# A minibinder against a STAS/SEC14 domain-containing protein

The starting design was a three-helix minibinder of 64 residues, directed at a STAS/SEC14 domain-containing protein from Chloroflexota. All structures and changes in binding were computed, not measured.

Target: MTFPRIDSDDLTAYFDDEHYITYVVYRGVLTDQQTLRVYAWMGELLKAAIAAGLGLNDLYGSVYDFREVTNFKQYNLSTVMRESQKVNTKMNLSHVPVALLVQSPLQEELLRIALKLTPQDYRKKVVHSEQEALDFIEQWHHEHGD

Starting design: SELSDEELEKESKKFVKKFAKMVEKYIKKNPDLSKKETKEFKDVVKMVKEKGGIPPLIYQAFFN

Co-folded model of the target and the binder:
Amino acid sequence: MTFPRIDSDDLTAYFDDEHYITYVVYRGVLTDQQTLRVYAWMGELLKAAIAAGLGLNDLYGSVYDFREVTNFKQYNLSTVMRESQKVNTKMNLSHVPVALLVQSPLQEELLRIALKLTPQDYRKKVVHSEQEALDFIEQWHHEHGD
Amino acid sequence: SELSDEELEKESKKFVKKFAKMVEKYIKKNPDLSKKETKEFKDVVKMVKEKGGIPPLIYQAFFN
Repeated sequence: MTFPRIDSDDLTAYFDDEHYITYVVYRGVLTDQQTLRVYAWMGELLKAAIAAGLGLNDLYGSVYDFREVTNFKQYNLSTVMRESQKVNTKMNLSHVPVALLVQSPLQEELLRIALKLTPQDYRKKVVHSEQEALDFIEQWHHEHGD
Repeated sequence: SELSDEELEKESKKFVKKFAKMVEKYIKKNPDLSKKETKEFKDVVKMVKEKGGIPPLIYQAFFN
């Protein structure tokens, strides 16, 4: 398997090609640079998936793990929004459940507030364990039956 | 529909203001927060208001 992967001290990103789930683990002080690296990785993953004959509708879920994040730094929101837009025009993600894995009240409440501000909250959930993340992904597909 | 650079900057500023207000509201509605927790949330509000940034973790809530 030749799918792209990030393995560094502050960021892990990989594709589980048995269950078709992406995993991203953030660590330490979170800045926009890790997020931009994730979007670049998603772009490379798309290229590899196309080369392997896989469709984007085959993506089953995504897990974003913030449990090892200790702090945050200022970042350029418009730059990250632009890079996110590039990914979203190349990938239809409306059928992909997203688990946002947290361990602190700060992480949880900031994400819950952000979810109230976005039209994407129907497919995203704040969770507190890896099992809860996987349970949400399975339940989402059961309920949306596609 | 794809937003231009100008539209993205405008939406970014709107989001930042709304997010800060909602975090401030959360602090006021939850007087049982510990001193440490209250400081953590207040530090986020300060970062947003003074530097115009928000925590990057919310991108997953907003754009993917």

The binder's first helix lay across target L77, M81, I113 and L117, while its second covered target L106 and L110. A loop led past target F72 and Y75 into the short third helix, which reached target Y64, F66 and L100. The main chain near the binder's C-terminus formed hydrogen bonds with target N88, R123 and K124.

## L3V and E37N

Binder L3, in the N-terminal loop, made a backbone hydrogen bond to target Q85, and E37, in the second helix, grazed target P105. On a first assessment, replacing them with valine and asparagine was predicted to hurt binding severely.

The mutant could not be placed reliably on the target, so contacts offered no explanation, and neither replacement could be singled out. The starting design remained the running best.

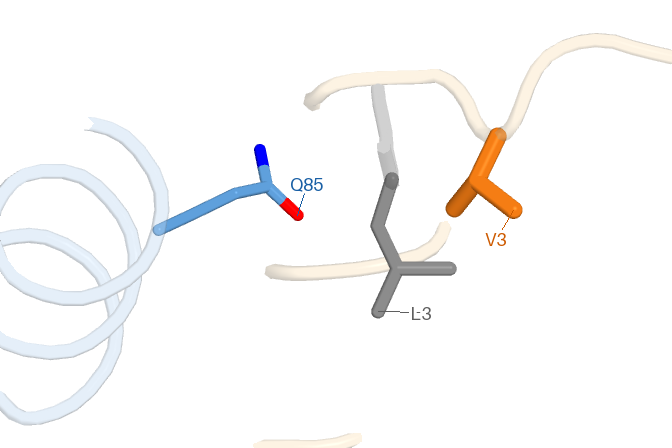
L3V, laid onto the earlier design's pose beside target Q85, with the old side chain gray, the new one orange and the target blue. In every panel, a dashed line is a polar contact in that particular model; a bond that most other predictions lack is treated as absent in the text.

## M22Q

Binder M22, in the first helix, rested against target I113, K116 and L117. The change to glutamine appeared to help predicted binding, and this mutant became the running best.

Glutamine kept target I113 and L117 but left K116, while binder I58 gained contact with target L110 and L111. An amide of similar length may have suited a partly exposed position better than methionine did.

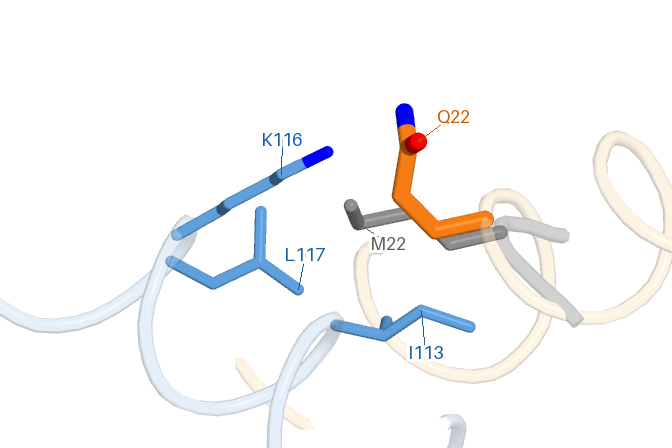
M22Q with target I113, K116 and L117.

## S12A and N64Q

In the running best, S12 of the first helix only brushed target M81. The binder's terminal N64 hydrogen-bonded to target Y39, S84 and N88, and through its backbone to R123. With alanine and glutamine in their places, the binder was expected to bind better, and both replacements were carried forward with M22Q.

Alanine settled against target L77 and S78. Glutamine gave up the side-chain bonds, reached target L93 and kept the bond to R123, while binder F62 gained target L77 and M81. Alanine's preference for helices or glutamine's longer reach could have contributed, but their effects were not separated.

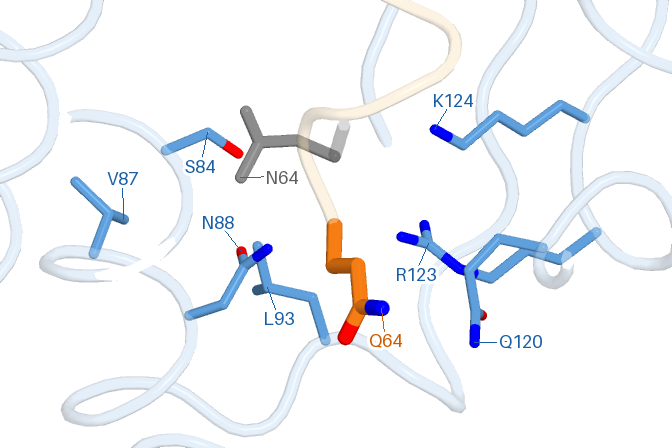
N64Q with target S84, N88, L93 and R123 among its neighbors.

## P55S

Binder P55, just before the third helix, lay against target F72 and Y75. Where serine replaced it, modelled affinity fell steeply.

Serine retained only target F72, which the neighboring binder P56 no longer touched. Proline probably both supplied a nonpolar surface for the aromatic rings and held the loop in shape.

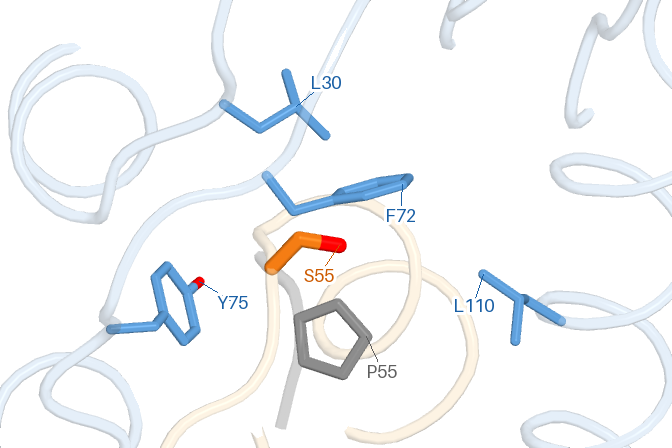
P55S with target L30, F72, Y75 and L110.

## V44Y

Binder V44, in the second helix, contacted target L110. Set against the running best, the tyrosine mutant was computed to be far worse.

The ring kept target L110 and added F72, but binder P56 lost target F72 and binder Q60 lost its backbone bond to target K124. The added bulk may have displaced the third helix.

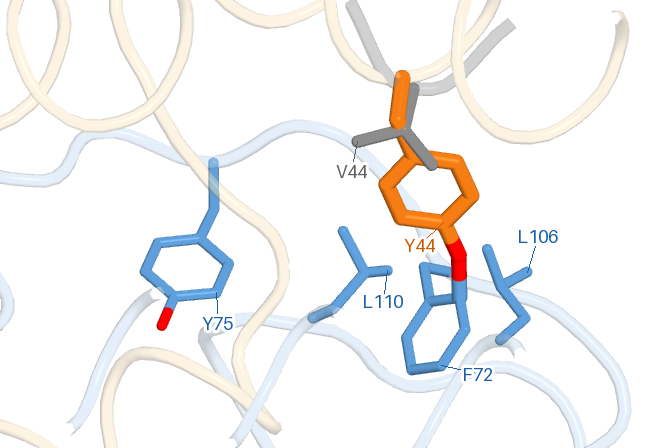
V44Y with target F72, Y75, L106 and L110.

## E40W

Binder E40, also in the second helix, leaned on target L106. With tryptophan there, predicted binding suffered greatly.

The indole spread over target F72, L106 and L110, yet binder F15 lost target A114, binder Q22 lost target I113, and binder Q60 lost its bond to target K124. A larger local contact apparently came at the expense of the overall fit.

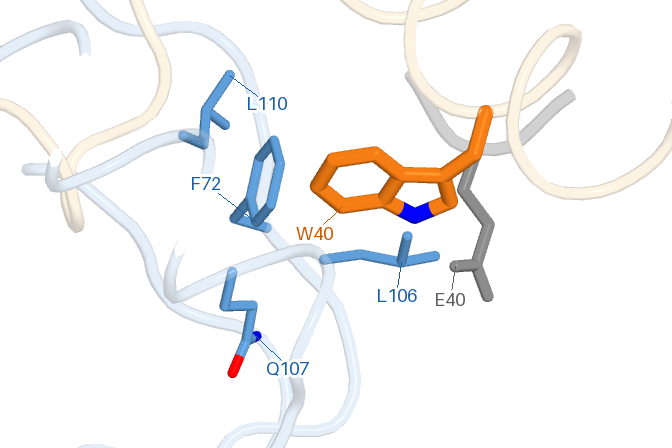
E40W with target F72, L106, Q107 and L110.

## Y59K and F63S

Binder Y59, in the third helix, touched target T35 and V80 and hydrogen-bonded to D32 and the backbone of Q74 and N76. Binder F63, in the tail, lay among target Y39, M42, Y64 and V87. The prediction for lysine and serine together suggested weaker binding.

Lysine bonded to target Y26 but lost the tyrosine's polar partners. Serine kept target Y39 and a backbone bond to K124, leaving the rest of the hydrophobic patch. The loss of either ring could have been responsible.

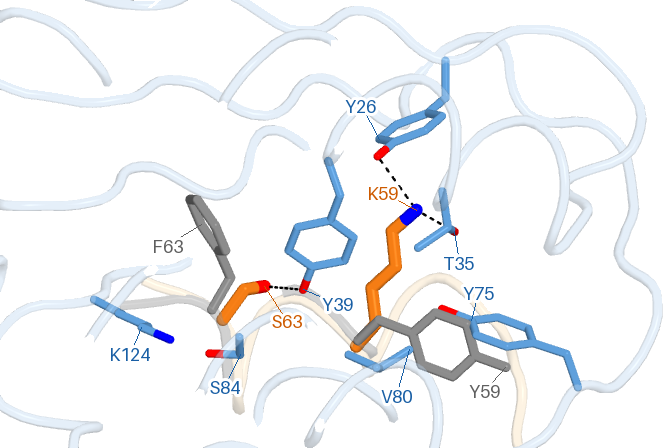
Y59K and F63S with target Y26, T35, Y39, V80 and K124 among their neighbors.

## V16F

Binder V16, in the first helix, scarcely reached target L77. The change to phenylalanine seemed to hurt modelled binding.

The new ring made firm contact with target L77, but binder F15 and F62 both lost theirs. It probably competed for a surface that was already well covered.

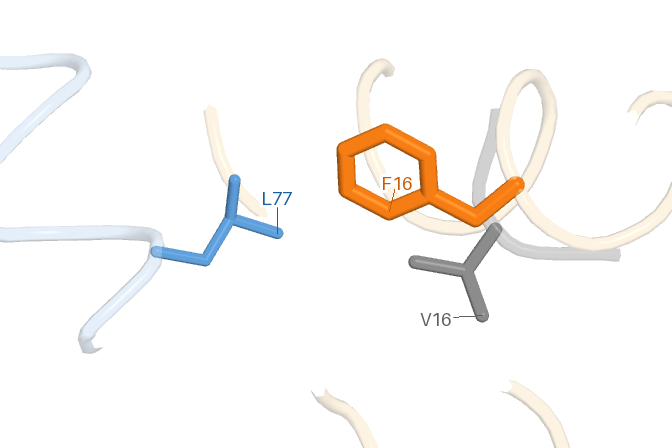
V16F with target L77.

## F15W and Q60L

Binder F15, in the first helix, touched target L77, A114 and L117. Binder Q60, in the third, lay against target Y64, F66 and L100 and hydrogen-bonded to target Y26. Given tryptophan and leucine instead, the binder was expected to bind less well.

Tryptophan added target T118 and a bond to the backbone of L117. Leucine preserved the packing but could not bond to target Y26. The missing polar partner or the larger ring may have outweighed the gains.

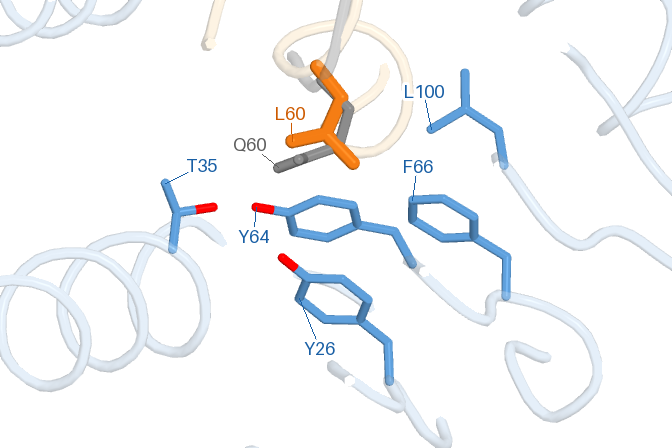
Q60L with target Y26, T35, Y64, F66 and L100.

## E9R and L57K

Binder E9, in the first helix, hydrogen-bonded to target S78, and L57, in the third, sat among target F66, F72, Q107, L110 and L111. Where arginine and lysine replaced them, computed affinity dropped sharply.

Arginine lost the bond, and lysine retained only target F66. Placing a charge in a largely hydrophobic pocket was the likelier cause, although neither replacement was tested alone.

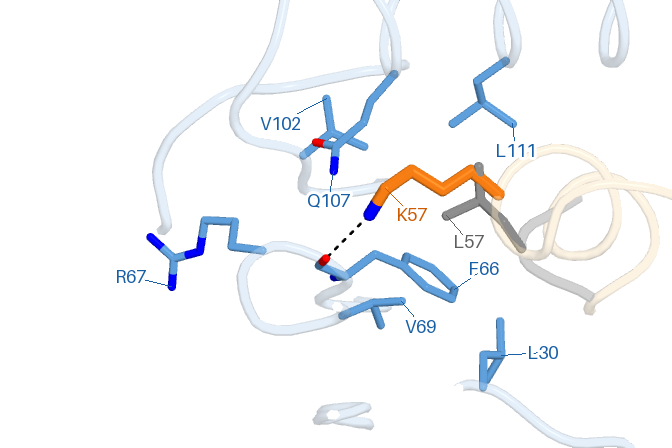
L57K with target L30, F66, Q107 and L111 among its neighbors.

## P55S and Q60G

This mutant paired serine at binder P55, the partner of target F72 and Y75, with glycine at binder Q60, the partner of target Y26, Y64, F66 and L100. Relative to the running best, its predicted binding was far worse.

Both new residues made only glancing contacts. Glycine removes the side chain and tends to destabilize helices, but P55S alone had already been very costly, so the share of Q60G remained unclear.

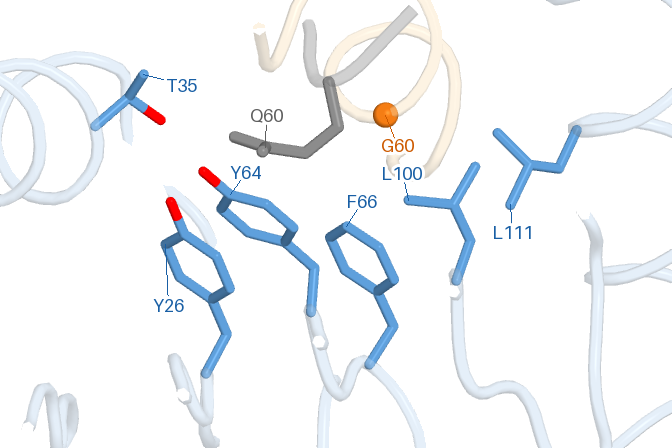
Q60G with target Y26, T35, Y64, F66, L100 and L111.

## L3F and F19L

Binder L3 made a backbone bond to target Q85, while F19, in the first helix, covered target L110, I113 and A114. When leucine and phenylalanine traded places, modelled binding suffered badly.

Binder F3 kept the backbone bond, but L19 only skimmed target I113 and L117. Lost packing at position 19 was a plausible cause, though a cost from L3F could not be excluded.

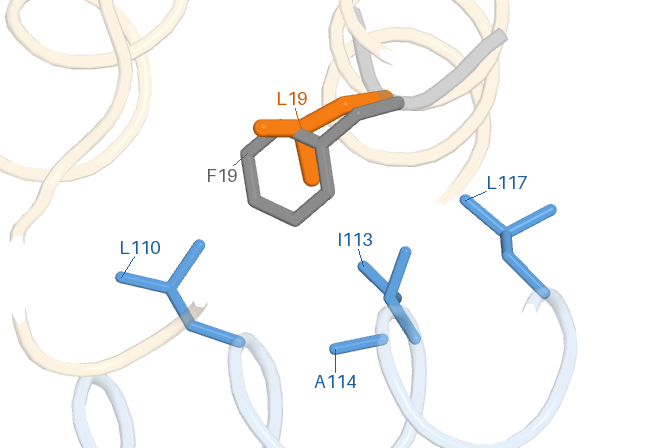
F19L with target L110, I113, A114 and L117.

## P55V

Valine was next substituted for binder P55, which lay against target F72 and Y75. The calculation pointed to a large loss of binding.

As with serine, contact with target Y75 disappeared and binder P56 lost target F72. Since polar and nonpolar replacements fared alike, proline's ring shape and backbone constraint probably mattered more than hydrophobicity alone.

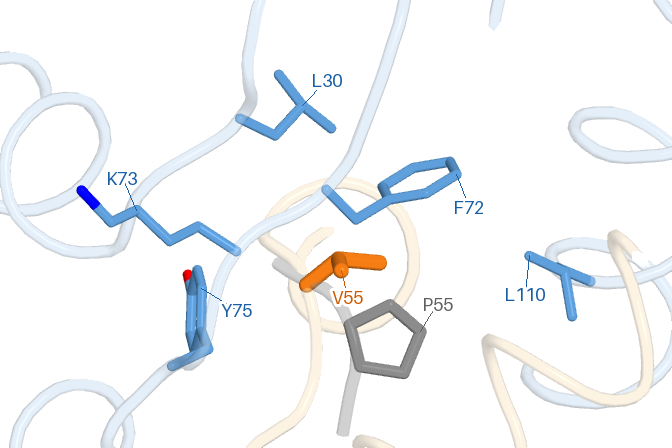
P55V with target L30, F72, K73, Y75 and L110.

## Q64F

The binder's terminal Q64 touched target L93 and made a backbone bond to R123. The change to phenylalanine appeared to weaken predicted binding.

The ring contacted target Y39, M42, V87 and L93, but the bond to R123 disappeared and binder F63 lost target Y39. The adjacent aromatic residues may have competed for one patch and pulled the terminus from its anchor.

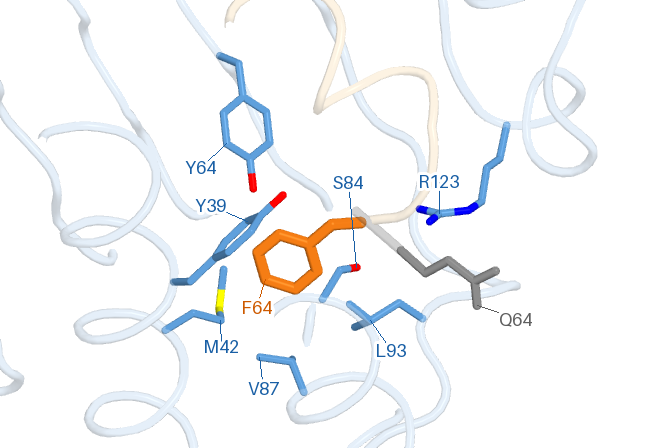
Q64F with target Y39, M42, V87, L93 and R123 among its neighbors.

## L57I and F63R

Binder L57 occupied the pocket around target F66, F72 and L111, and binder F63 touched target Y39, M42, Y64 and V87. With isoleucine and arginine substituted, the binder was expected to hold the target less tightly.

Isoleucine kept all of leucine's partners. Arginine hydrogen-bonded to target Y64 but left Y39, M42 and V87. This suggested a cost from lost aromatic packing, although isoleucine's branching might also have suited the helix poorly.

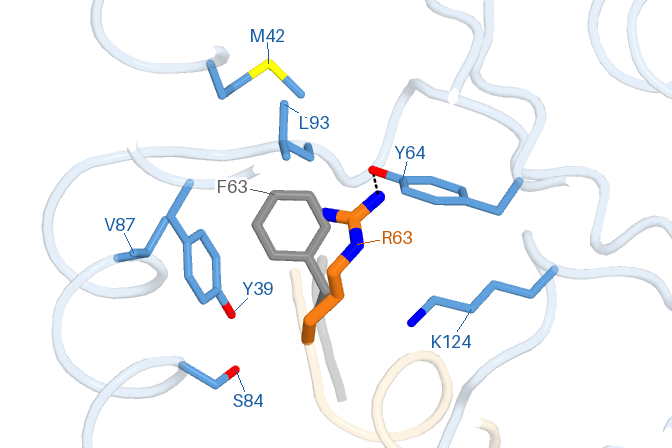
F63R with target Y39, M42, Y64, V87 and K124 among its neighbors.

## K18R

Binder K18, in the first helix, lay along target L117. Where arginine took its place, predicted affinity declined.

Arginine touched the same residue and nothing shifted elsewhere, so the contacts did not explain the result.

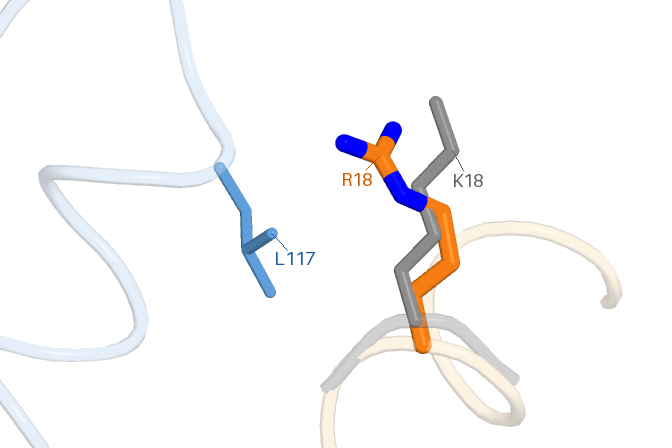
K18R with target L117.

## P56H

Binder P56 opened the third helix against target L30, T31, F72 and K73. The histidine mutant was computed to be about equivalent to the running best and was not carried forward.

Histidine left target F72 but reached D32, T35 and Y75, hydrogen-bonding to T35 and the backbone of D32. These gains may have only offset the loss of proline's rigidity and the cost of stripping water from polar groups.

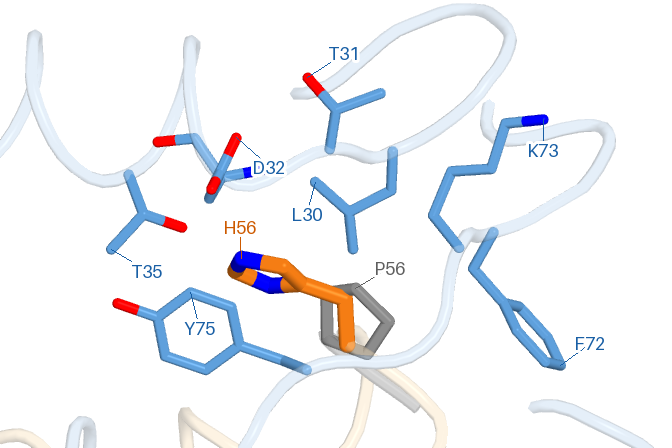
P56H with target L30, T31, D32, T35, F72, K73 and Y75.

## E2D

Binder E2, in the N-terminal loop, touched target Q85 and T89. On shortening it to aspartate, predicted binding was essentially unaffected, and the running best stood.

Aspartate kept only target Q85. The salt bridge from binder D5 to target R82 was lost, while binder A61 gained a backbone bond to target T118, so the changes may have roughly cancelled.

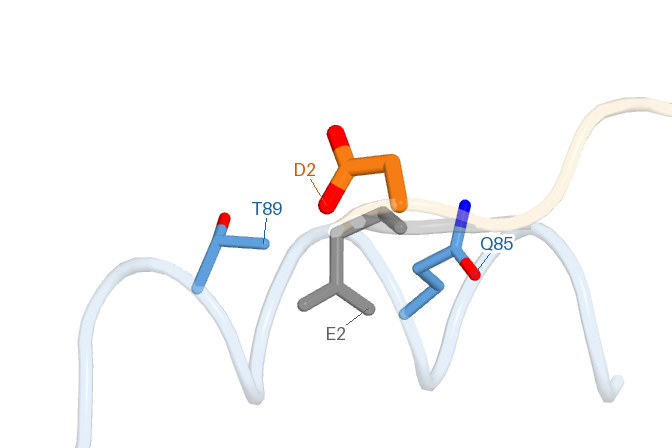
E2D with target Q85 and T89.

## E2Q

The same binder glutamate, beside target Q85 and T89, was replaced by glutamine. The prediction indicated improved binding, and this mutant became the running best.

Glutamine also kept only target Q85, and no new contact accounted for the gain. Since aspartate had been neutral, removing the negative charge may have helped.

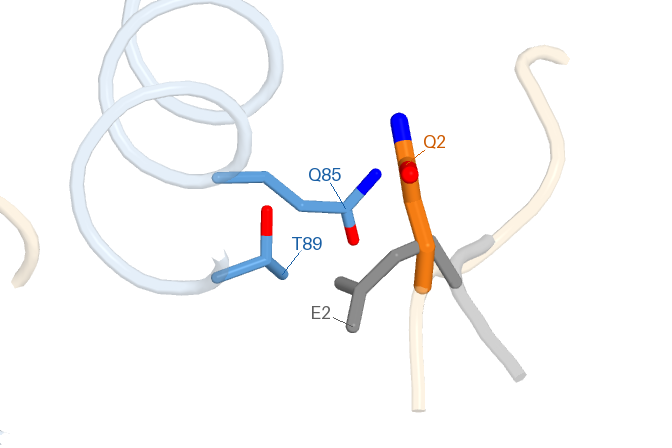
E2Q with target Q85 and T89.

## The design with E2Q, S12A, M22Q and N64Q

The best design of the series carried these four replacements. It was predicted to bind far better than the start, and its interface was modelled with confidence.

Final design: SQLSDEELEKEAKKFVKKFAKQVEKYIKKNPDLSKKETKEFKDVVKMVKEKGGIPPLIYQAFFQ

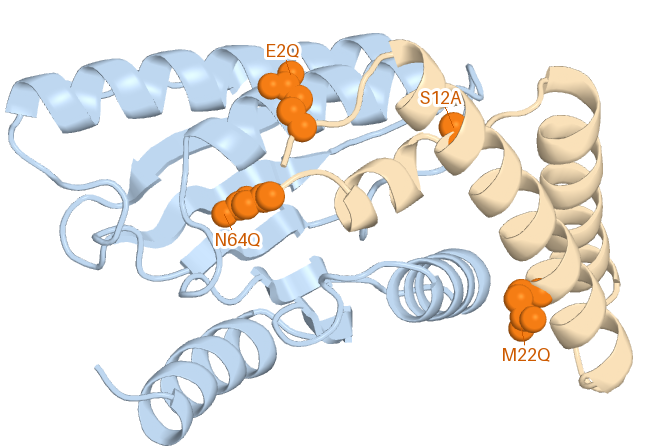
The whole final complex, with the target pale blue, the binder pale orange and the side chains that differ from the start as orange spheres.

## What the target asked of a binder

The predictions favored a closely fitted core around the binder's third helix. The clearest requirement was proline at 55, against target F72 and Y75. Paired replacements suggested, less directly, an aliphatic residue at 57, tyrosine at 59, glutamine at 60, and phenylalanine at 19 and 63 for the hydrophobic patches around target I113 and Y39. Position 56 tolerated histidine as well as proline.

Around that core, the predictions favored modest changes: neutral glutamine at binder positions 2 and 22, and alanine at 12 together with glutamine at 64. They disfavored large aromatic residues at 16, 40, 44 and 64, each of which gained contacts while existing ones were lost. They also disfavored arginine at 18, both pairs that altered binder L3, and the pairs that put a positive charge at 57, 59 or 63.